Researcher: This site mixes greasy helix surfaces with a strand's polar backbone and scattered charges, and a binder has to suit them all. The target is an SGNH/GDSL hydrolase family protein from Pseudomonadota.

Target sequence: MAGLGFRQLAEQTRARGVRIIGATLPPFEGALPDTPLDNYYHPDKDVLRRQLNDWIRHSGTFDAVTDFDAVLRDPQHPARMAPPFDSGDHLHPGDAGNRAMAGAVDLDALFAGDAPGAP

Starting minibinder, 93 residues: QFILLVAIKNKKIAEDFLKELRSKGFDADKVAILKSKNGSDDDDDDDGNYLSMVSIEVDDDDLEELFEVILDYAEDAREKYGPRFFIIVQPQL

Computed backbone of the complex, before any changes:
């Protein structure tokens, strides 16, 4: 797993003047139901997803976090994408979901916290 | 496995970067162009009003190489245009 080596990459990225932002993984229960990949989802993957999201949110690895999980999840069924955001395959966001993700990328905050250019 | 979204404040730089990534064998696509909040530029050339996003799907084994490519390109762009690159990383299961 790249997690241990990834912190080192993140530190090197920042040292070279590039901001690195972590994005959480949205839920995907029921993903790809009418395909040969209809067993893509497994409850153990949701446990791993939540653990990975906790690491993204809390490890201190990233300069900021874009929380796509919180944006797209059904608050009453947190292992599922909220129906209004779902394209229908329970994995990919639809138009409303894509707009919600775009809104979660705070362009002003990304650039306001940029390493200053030359003084 | 990872998905990287590289945000680039210049359309031409983003297009050149996409070409370089593809020439090195990375699975890269242009995903979205996001309008900057300061997009009230009155010039006829409004290419600077949009933020380009390049999406790269990459395996763990290629991640270090990908970062080196991104960071080399970002340093070159910073020398010419100031800070232009951000990396959004989504690890995959």
């Amino acid at each position: 797993m790249a997690g241990l080596g990834f912190r080192q990459l993140a530190e090197q990225t920042r040292a070279r003047g590039v901001r690195i932002i972590g994005a959480t993984l949205p839920p995907f229960e029921g993903a790809l139901p009418d395909t040969p990949l209809d067993n893509y989802y497994h409850p153990d993957k949701d446990v791993l997803r939540r653990q990975l999201n906790d690491w993204i949110r809390h490890s201190g690895t990233f300069d900021a976090v874009t929380d796509f999980d919180a944006v797209l999840r059904d608050p009453q069924h947190p292992a599922r994408m909220a129906p209004p955001f779902d394209s229908g395959d329970h994995l990919h966001p639809g138009d409303a979901g894509n707009r919600a993700m775009a809104g979660a990328v705070d362009l002003d905050a990304l650039f306001a916290g940029d390493a200053p250019g030359a003084p | 496995q990872f998905i990287l979204l590289v945000a680039i404040k210049n359309k031409k730089i983003a297009e050149d970067f996409l070409k370089e990534l593809r020439s090195k064998g990375f699975d890269a696509d242009k995903v979205a162009i996001l309008k900057s909040k300061n997009g009230s530029d009155d010039d006829d050339d409004d290419d600077g009003n949009y933020l380009s996003m390049v999406s790269i799907e990459v395996d763990d084994d290629d991640l270090e190489e990908l970062f080196e490519v991104i960071l080399d390109y970002a340093e070159d762009a910073r020398e010419k245009y100031g800070p232009r690159f951000f990396i959004i990383v989504q690890p995959q299961l």

Modeller: The structures and outcomes here all come from computer predictions of the interface, not from measurement. Each mutant is built on the running best and replaces it only if predicted to bind better.

Researcher: Take F2L, L71E and I88V. Binder Phe2 touches target Phe6, binder Leu71 lies against target Thr13, Arg16 and Val18, and binder Ile88 meets target Ile21 and Val105. Would this mutant bind weaker or stronger than the start?

Modeller: Much weaker, the prediction says. Binder Leu2 keeps its contact, but Glu71 gains a salt bridge to target Arg16 while losing Thr13 and Val18. Binder Val88 swaps target Val105 for Phe68. Lost hydrophobic contact may outweigh the new charge pair.

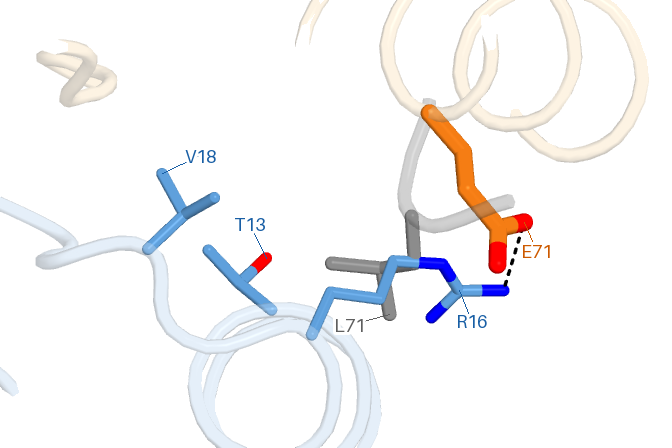
L71E beside target Thr13, Arg16 and Val18, with the old side chain gray, the new one orange and target residues blue. Throughout, dashed lines are the polar contacts of just the one model drawn; some don't hold up in repeat predictions, and the text doesn't count them.

Researcher: Next come L34P and F86S. The binder's loop residue Leu34 touches target Leu107, and its strand residue Phe86 covers target Arg19, Leu110 and Phe111. How does predicted affinity change?

Modeller: It rises, and both mutations carry forward. Binder Ser86 hydrogen-bonds to target Leu110's backbone, while Pro34 only grazes target Ala102. Binder Ala7 and Ile88 now reach target Leu110, perhaps because removing the ring makes room.

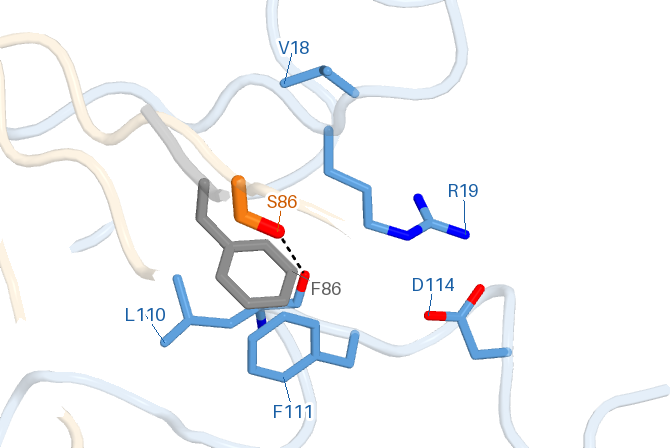
F86S with target Arg19, Leu110 and Phe111.

Researcher: Binder Ile87 touches target Val18 and pairs its backbone with Arg19 and Ile21. Binder Ile88 contacts target Ile21 and Leu110, and the terminal Leu93 nestles among target Leu25, Phe28, Lys45, Leu48 and Arg49. With I87M, I88R and L93A, would binding suffer?

Modeller: Yes, severely in the model, and the binder shifts. Its Met87 loses target Val18 and Ile21, and its Ala93 leaves the pocket almost empty. Binder Arg88 pairs with target Asp114 but approaches the like-charged Arg19. Any of these could contribute.

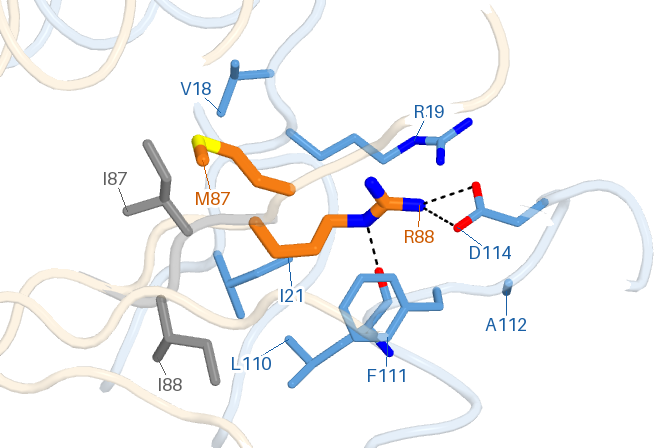
I88R and I87M near target Val18, Arg19, Ile21 and Asp114, with the old binder overlaid on the new pose.

Researcher: Consider D60W, S86F and P91F. Binder Asp60 grazes target Met1, binder Ser86 bonds to target Leu110, and binder Pro91 touches target Ile56. Weaker or stronger?

Modeller: Far weaker, most likely. All the new rings find hydrophobic partners, with binder Phe91 reaching target Trp55 and Phe62. But position 86 loses its hydrogen bond, and binder Ala7 and Ile88 lose target Leu110. The bulk may disrupt a closer fit.

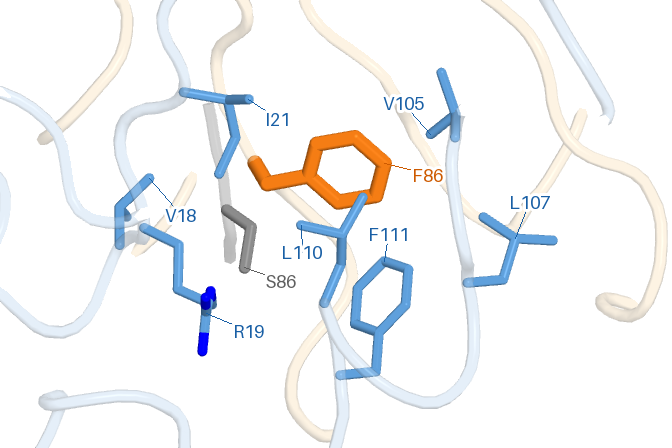
S86F with target Arg19, Leu107, Leu110 and Phe111.

Researcher: Now I8V, I33N and R84K. Binder Ile8 has no consistent partner, Ile33 brushes target Val105, and Arg84 forms a salt bridge with target Asp114. What happens to predicted affinity?

Modeller: It rises, making this the running best. Binder Lys84 keeps the bridge, Val8 skims target Phe111, and Asn33 has no regular contact. Binder Phe2 and Pro91 gain target Met1, and binder Leu51 gains target Leu110. The mutated residues' own contacts don't explain the improvement.

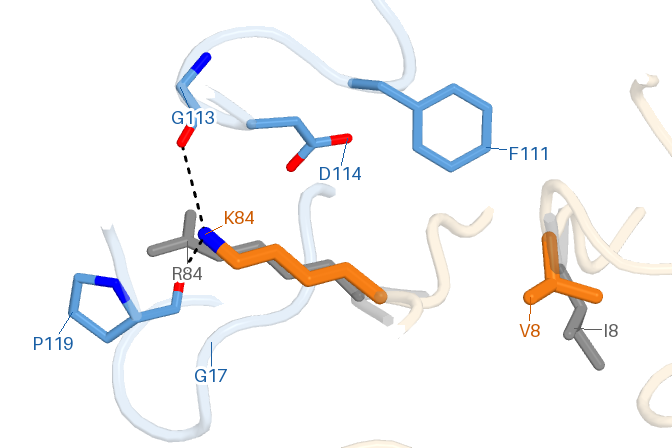
R84K and I8V with target Phe111 and Asp114.

Researcher: Binder Lys84 pairs with target Asp114, Ser86 bonds to target Leu110, and Leu93 fills the pocket by target Phe28. Would K84R, S86T and L93Q hurt binding?

Modeller: Yes, binding is expected to suffer. Binder Thr86 keeps the hydrogen bond, but Gln93 retains only target Phe28, plausibly because an amide suits a greasy pocket poorly. Binder Arg84 misses the bridge, although arginine made it earlier.

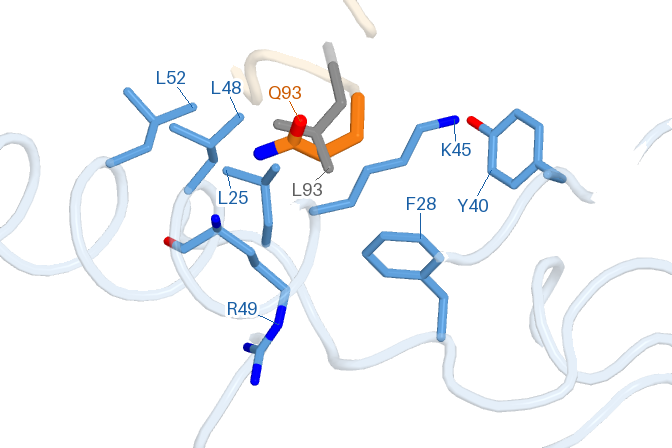
L93Q with target Leu25, Phe28, Lys45, Leu48 and Arg49.

Researcher: Try L63V and Q90R. The binder's helix residue Leu63 touches target Phe6 and Leu9. Its Gln90 lies along target Ala23 and Leu25 and bonds to Thr24's backbone. Stronger or weaker?

Modeller: Weaker, most likely. Binder Val63 seems too short to reach its partners, and Arg90 keeps only target Ala23, losing the hydrogen bond.

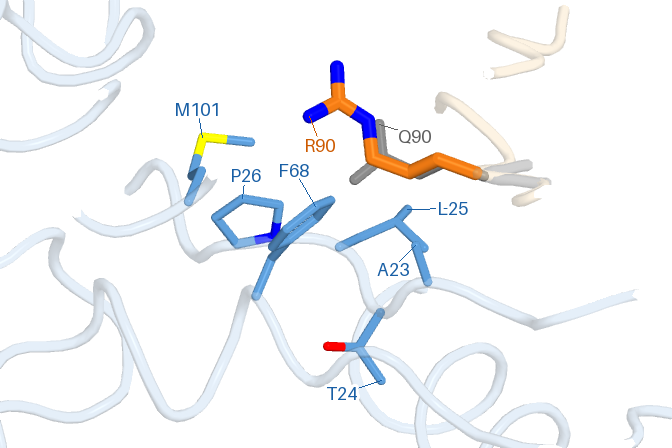
Q90R with target Ala23, Thr24 and Leu25.

Researcher: Describe the predicted effect of A7V, F67V and Q92Y. Binder Ala7 touches target Leu110, Phe67 spans target Leu9 and Ile20, and Gln92 brushes target Leu25.

Modeller: Predicted affinity falls sharply. Binder Val7 adds target Phe111 and Tyr92 gains nothing, while Val67 loses target Ile20. The ring's reach from helix to strand may matter.

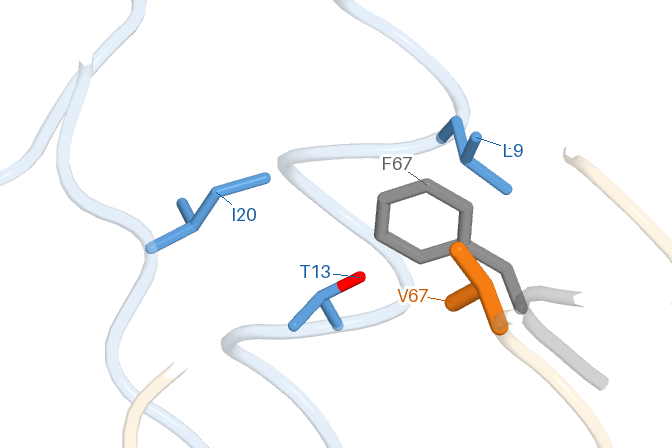
F67V with target Leu9, Thr13 and Ile20.

Researcher: Binder Leu51 touches target Leu107, Leu110 and Phe111, binder Pro91 touches target Met1, Leu52 and Ile56, and binder Leu93 occupies its pocket. Would L51F, P91K and L93I cost binding?

Modeller: Yes, by prediction. Binder Phe51 loses target Leu110, and Lys91 keeps only target Leu52. Binder Ile93 gains a backbone hydrogen bond to target Tyr40 but loses Lys45 and Leu48. Shape probably counts here as well as greasiness.

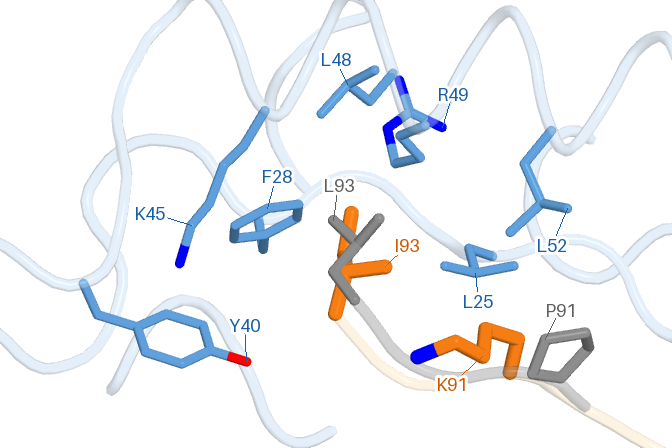
L93I and P91K with target Phe28, Tyr40, Leu48 and Leu52.

Researcher: What about F2L, L51K and L63W? Binder Phe2 touches target Met1 and Phe6, Leu51 sits on the patch around target Leu110, and Leu63 meets target Phe6 and Leu9. Weaker than the running best, or stronger?

Modeller: Much weaker, most likely. Binder Trp63 keeps its partners, but Leu2 loses target Met1 and Lys51 holds only target Leu107. A charge probably fits that hydrophobic patch badly.

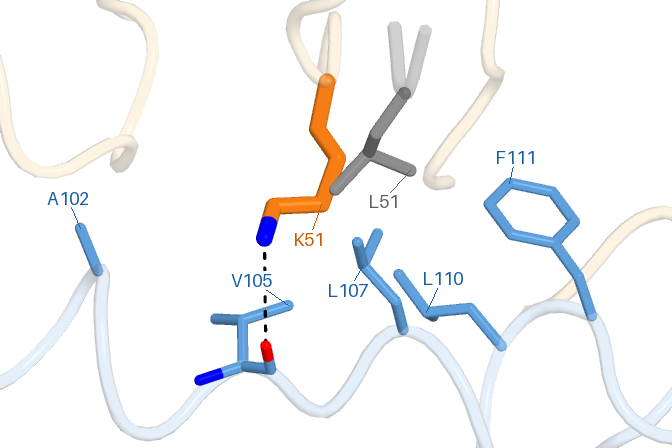
L51K with target Leu107, Leu110 and Phe111.

Researcher: Next, A7G and E64Y. Binder Ala7 touches target Leu110, and Glu64 currently has no consistent partner. How does predicted affinity respond?

Modeller: It holds about steady, so neither mutation is kept. Binder Gly7 loses target Leu110, while Tyr64 gains target Leu9. The changes may cancel, or both may matter little.

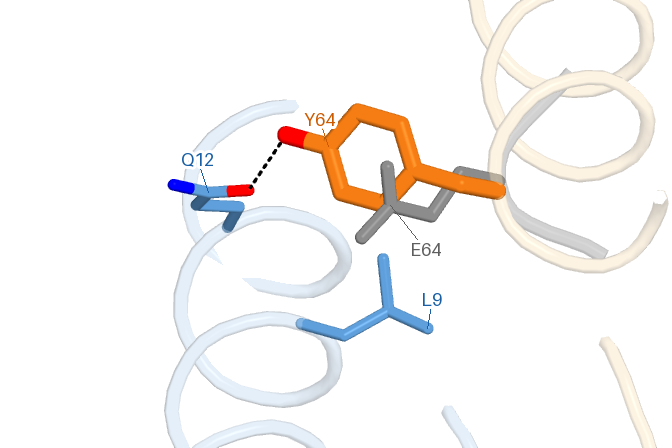
E64Y with target Leu9 and Gln12.

Researcher: Binder Glu68 pairs with target Arg16. Binder Val89 touches target Phe6 and Ile20 and is backbone-bonded to Ile21 and Ala23, while binder Gln90 lies along target Ala23 to Leu25. Would binding suffer with E68D, V89L and Q90N?

Modeller: Yes, it is predicted to weaken. The backbone pairing survives, but binder Leu89 trades target Ile20 for Phe62. Binder Asp68 loses its bridge, and Asn90 loses target Leu25 despite bonding to the backbone of Ala23 and Thr24. Both may be too short.

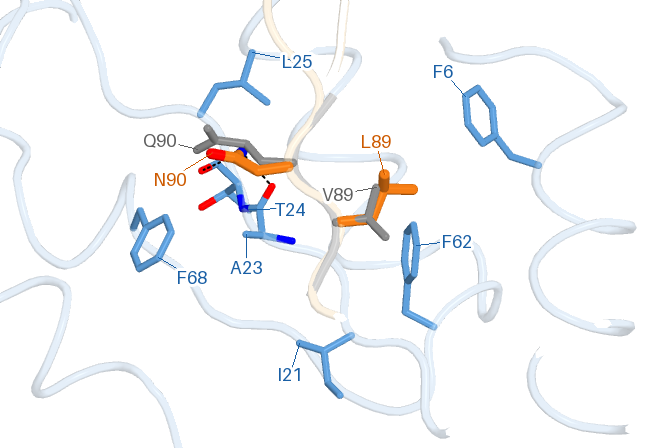
V89L and Q90N with target Phe6, Ala23, Thr24, Leu25 and Phe62.

Researcher: Take A74W and I88M. Binder Ala74 grazes target Val18, and Ile88 contacts target Ile21, Val105 and Leu110. Stronger or weaker?

Modeller: Far weaker in the model. Binder Trp74 settles against target Val18, and Met88 extends to target Ala23, Thr66 and Phe68. Yet binder positions 7, 51 and 88 all lose target Leu110, which may be the greater cost.

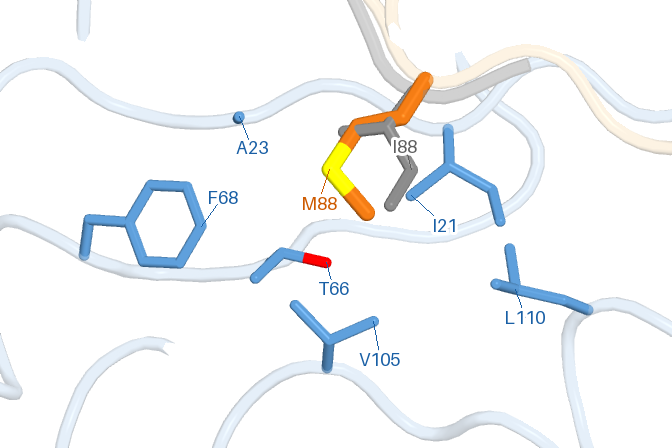
I88M with target Ile21, Thr66, Phe68, Val105 and Leu110.

Researcher: Binder Val8 skims target Phe111, and Arg78 hydrogen-bonds to target Gly17's backbone. What do V8T and R78S do to predicted affinity?

Modeller: It falls. Binder Thr8 sits much as valine did, but Ser78 loses the hydrogen bond, presumably lacking arginine's long reach and guanidinium group.

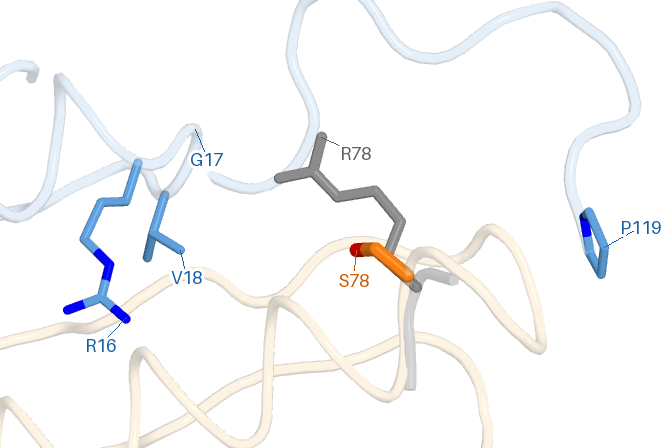
R78S with target Arg16, Gly17 and Val18.

Researcher: Binder Phe67 spans target Leu9 and Ile20, Leu71 meets target Thr13, Arg16 and Val18, and Gln92 brushes target Leu25. Would F67Q, L71F and Q92W harm binding?

Modeller: Yes, the predicted loss is large. Binder Gln67 loses target Ile20, Phe71 trades target Val18 for Gln12, and Trp92 finds target Leu91. Binder Leu63 also loses its partners, suggesting the helix sits less snugly.

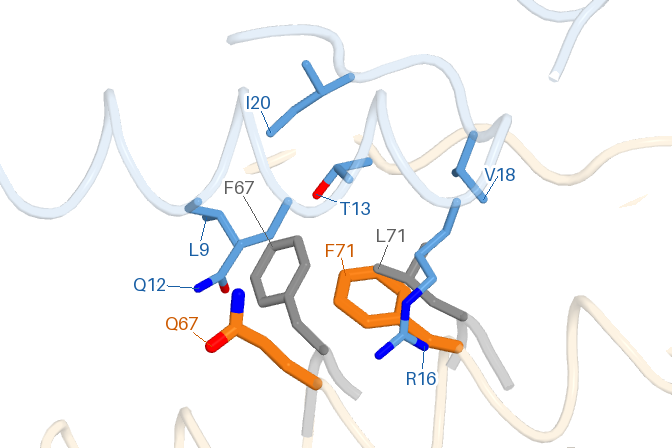
L71F and F67Q with target Leu9, Gln12, Val18 and Ile20.

Researcher: Consider L71M, S86P and Q90L. Binder Leu71 sits by target Val18, while Ser86 and Gln90 bond to the backbone of target Leu110 and Thr24, respectively. Weaker or stronger?

Modeller: Much weaker, most likely. Binder Met71 keeps leucine's partners, but Pro86 and Leu90 lose those hydrogen bonds. Neither side chain can donate one, a plausible reason for the drop.

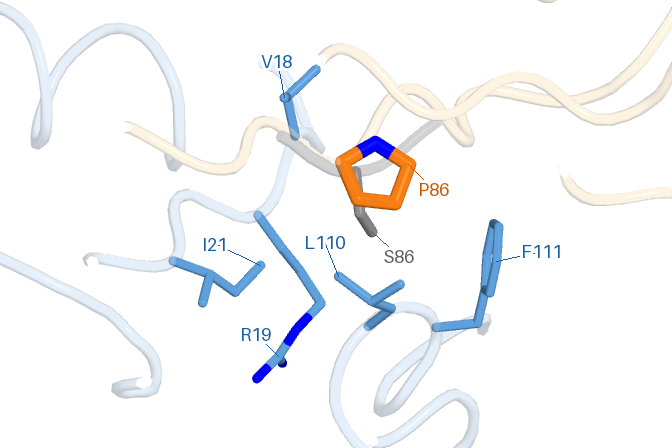
S86P with target Arg19, Leu110 and Phe111.

Researcher: Now K9A and R78K. Binder Lys9 rests against target Phe111, and Arg78 bonds to target Gly17. Describe the change in predicted affinity.

Modeller: It falls. Neither binder Ala9 nor Lys78 holds a consistent contact. Positive charge alone seems insufficient to keep the bond at position 78.

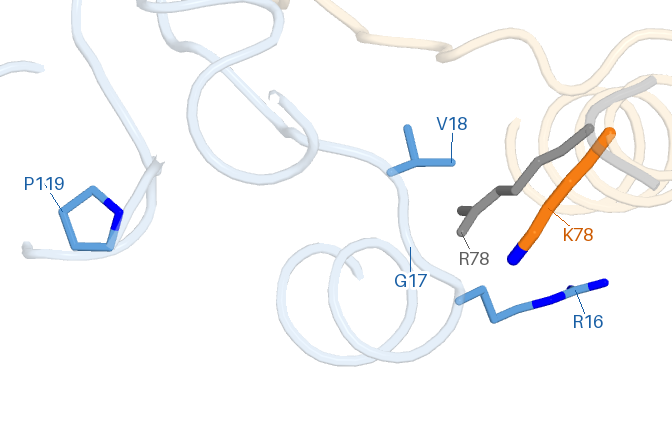
R78K with target Arg16, Gly17 and Val18.

Researcher: Binder Phe67 spans target Leu9 and Ile20, Glu75 pairs with target Arg16, and Ile87 touches target Val18 from the paired strand. With F67I, E75L and I87V, would binding suffer?

Modeller: Yes, greatly, by prediction. Binder Ile67 loses target Ile20, and Leu75 cannot form the salt bridge. Binder Val87 keeps its backbone bonds but loses target Val18, so strand pairing alone appears inadequate.

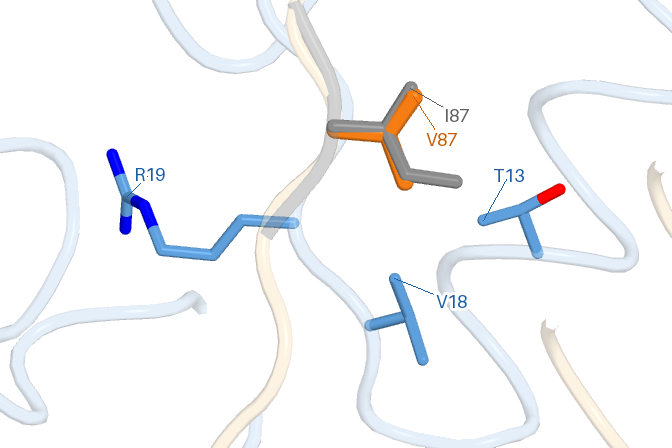
I87V with target Thr13, Val18 and Arg19.

Researcher: Which design comes out best overall?

Modeller: The one carrying I8V, I33N, L34P, R84K and F86S, with a confidently modelled interface and far better predicted binding than the start.

Final sequence: QFILLVAVKNKKIAEDFLKELRSKGFDADKVANPKSKNGSDDDDDDDGNYLSMVSIEVDDDDLEELFEVILDYAEDAREKYGPKFSIIVQPQL

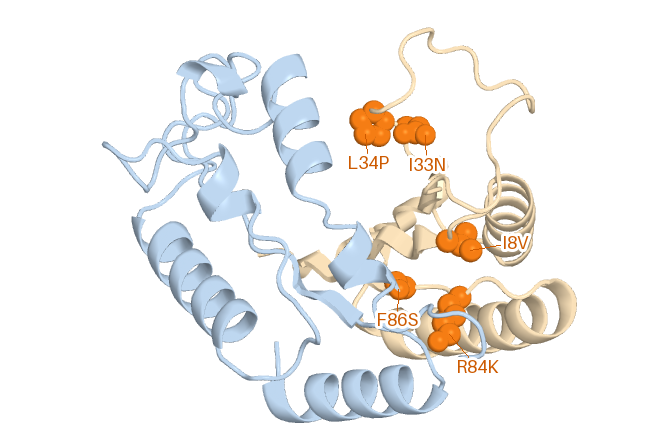
The final complex, with the target pale blue, the binder pale orange and side chains changed from the start as orange spheres.

Researcher: What does this target want from a binder?

Modeller: The mutations all come in groups, so individual preferences are inferences. The predictions favor a binder strand whose Ile87 and Val89 pair with the backbone of target Arg19, Ile21 and Ala23. Branched Ile88 sits between them, Ser86 and Gln90 supply flanking hydrogen bonds, and Pro91 and Leu93 fill hydrophobic space beyond.

They also favor binder Phe2, Leu63, Phe67 and Leu71 against the surface spanning target Phe6 to Ile20, and binder Leu51 against target Leu110. Around this core, binder Glu68, Asp72 and Glu75 pair with target Arg16, binder Arg78 bonds to target Gly17, and binder Lys84 pairs with target Asp114.

They disfavor charges at binder positions 51, 71, 88 and 91, smaller residues at 67 and 93, and side chains at 86 and 90 that cannot donate a hydrogen bond. Avoid bulk that gains new contacts by displacing snug existing ones.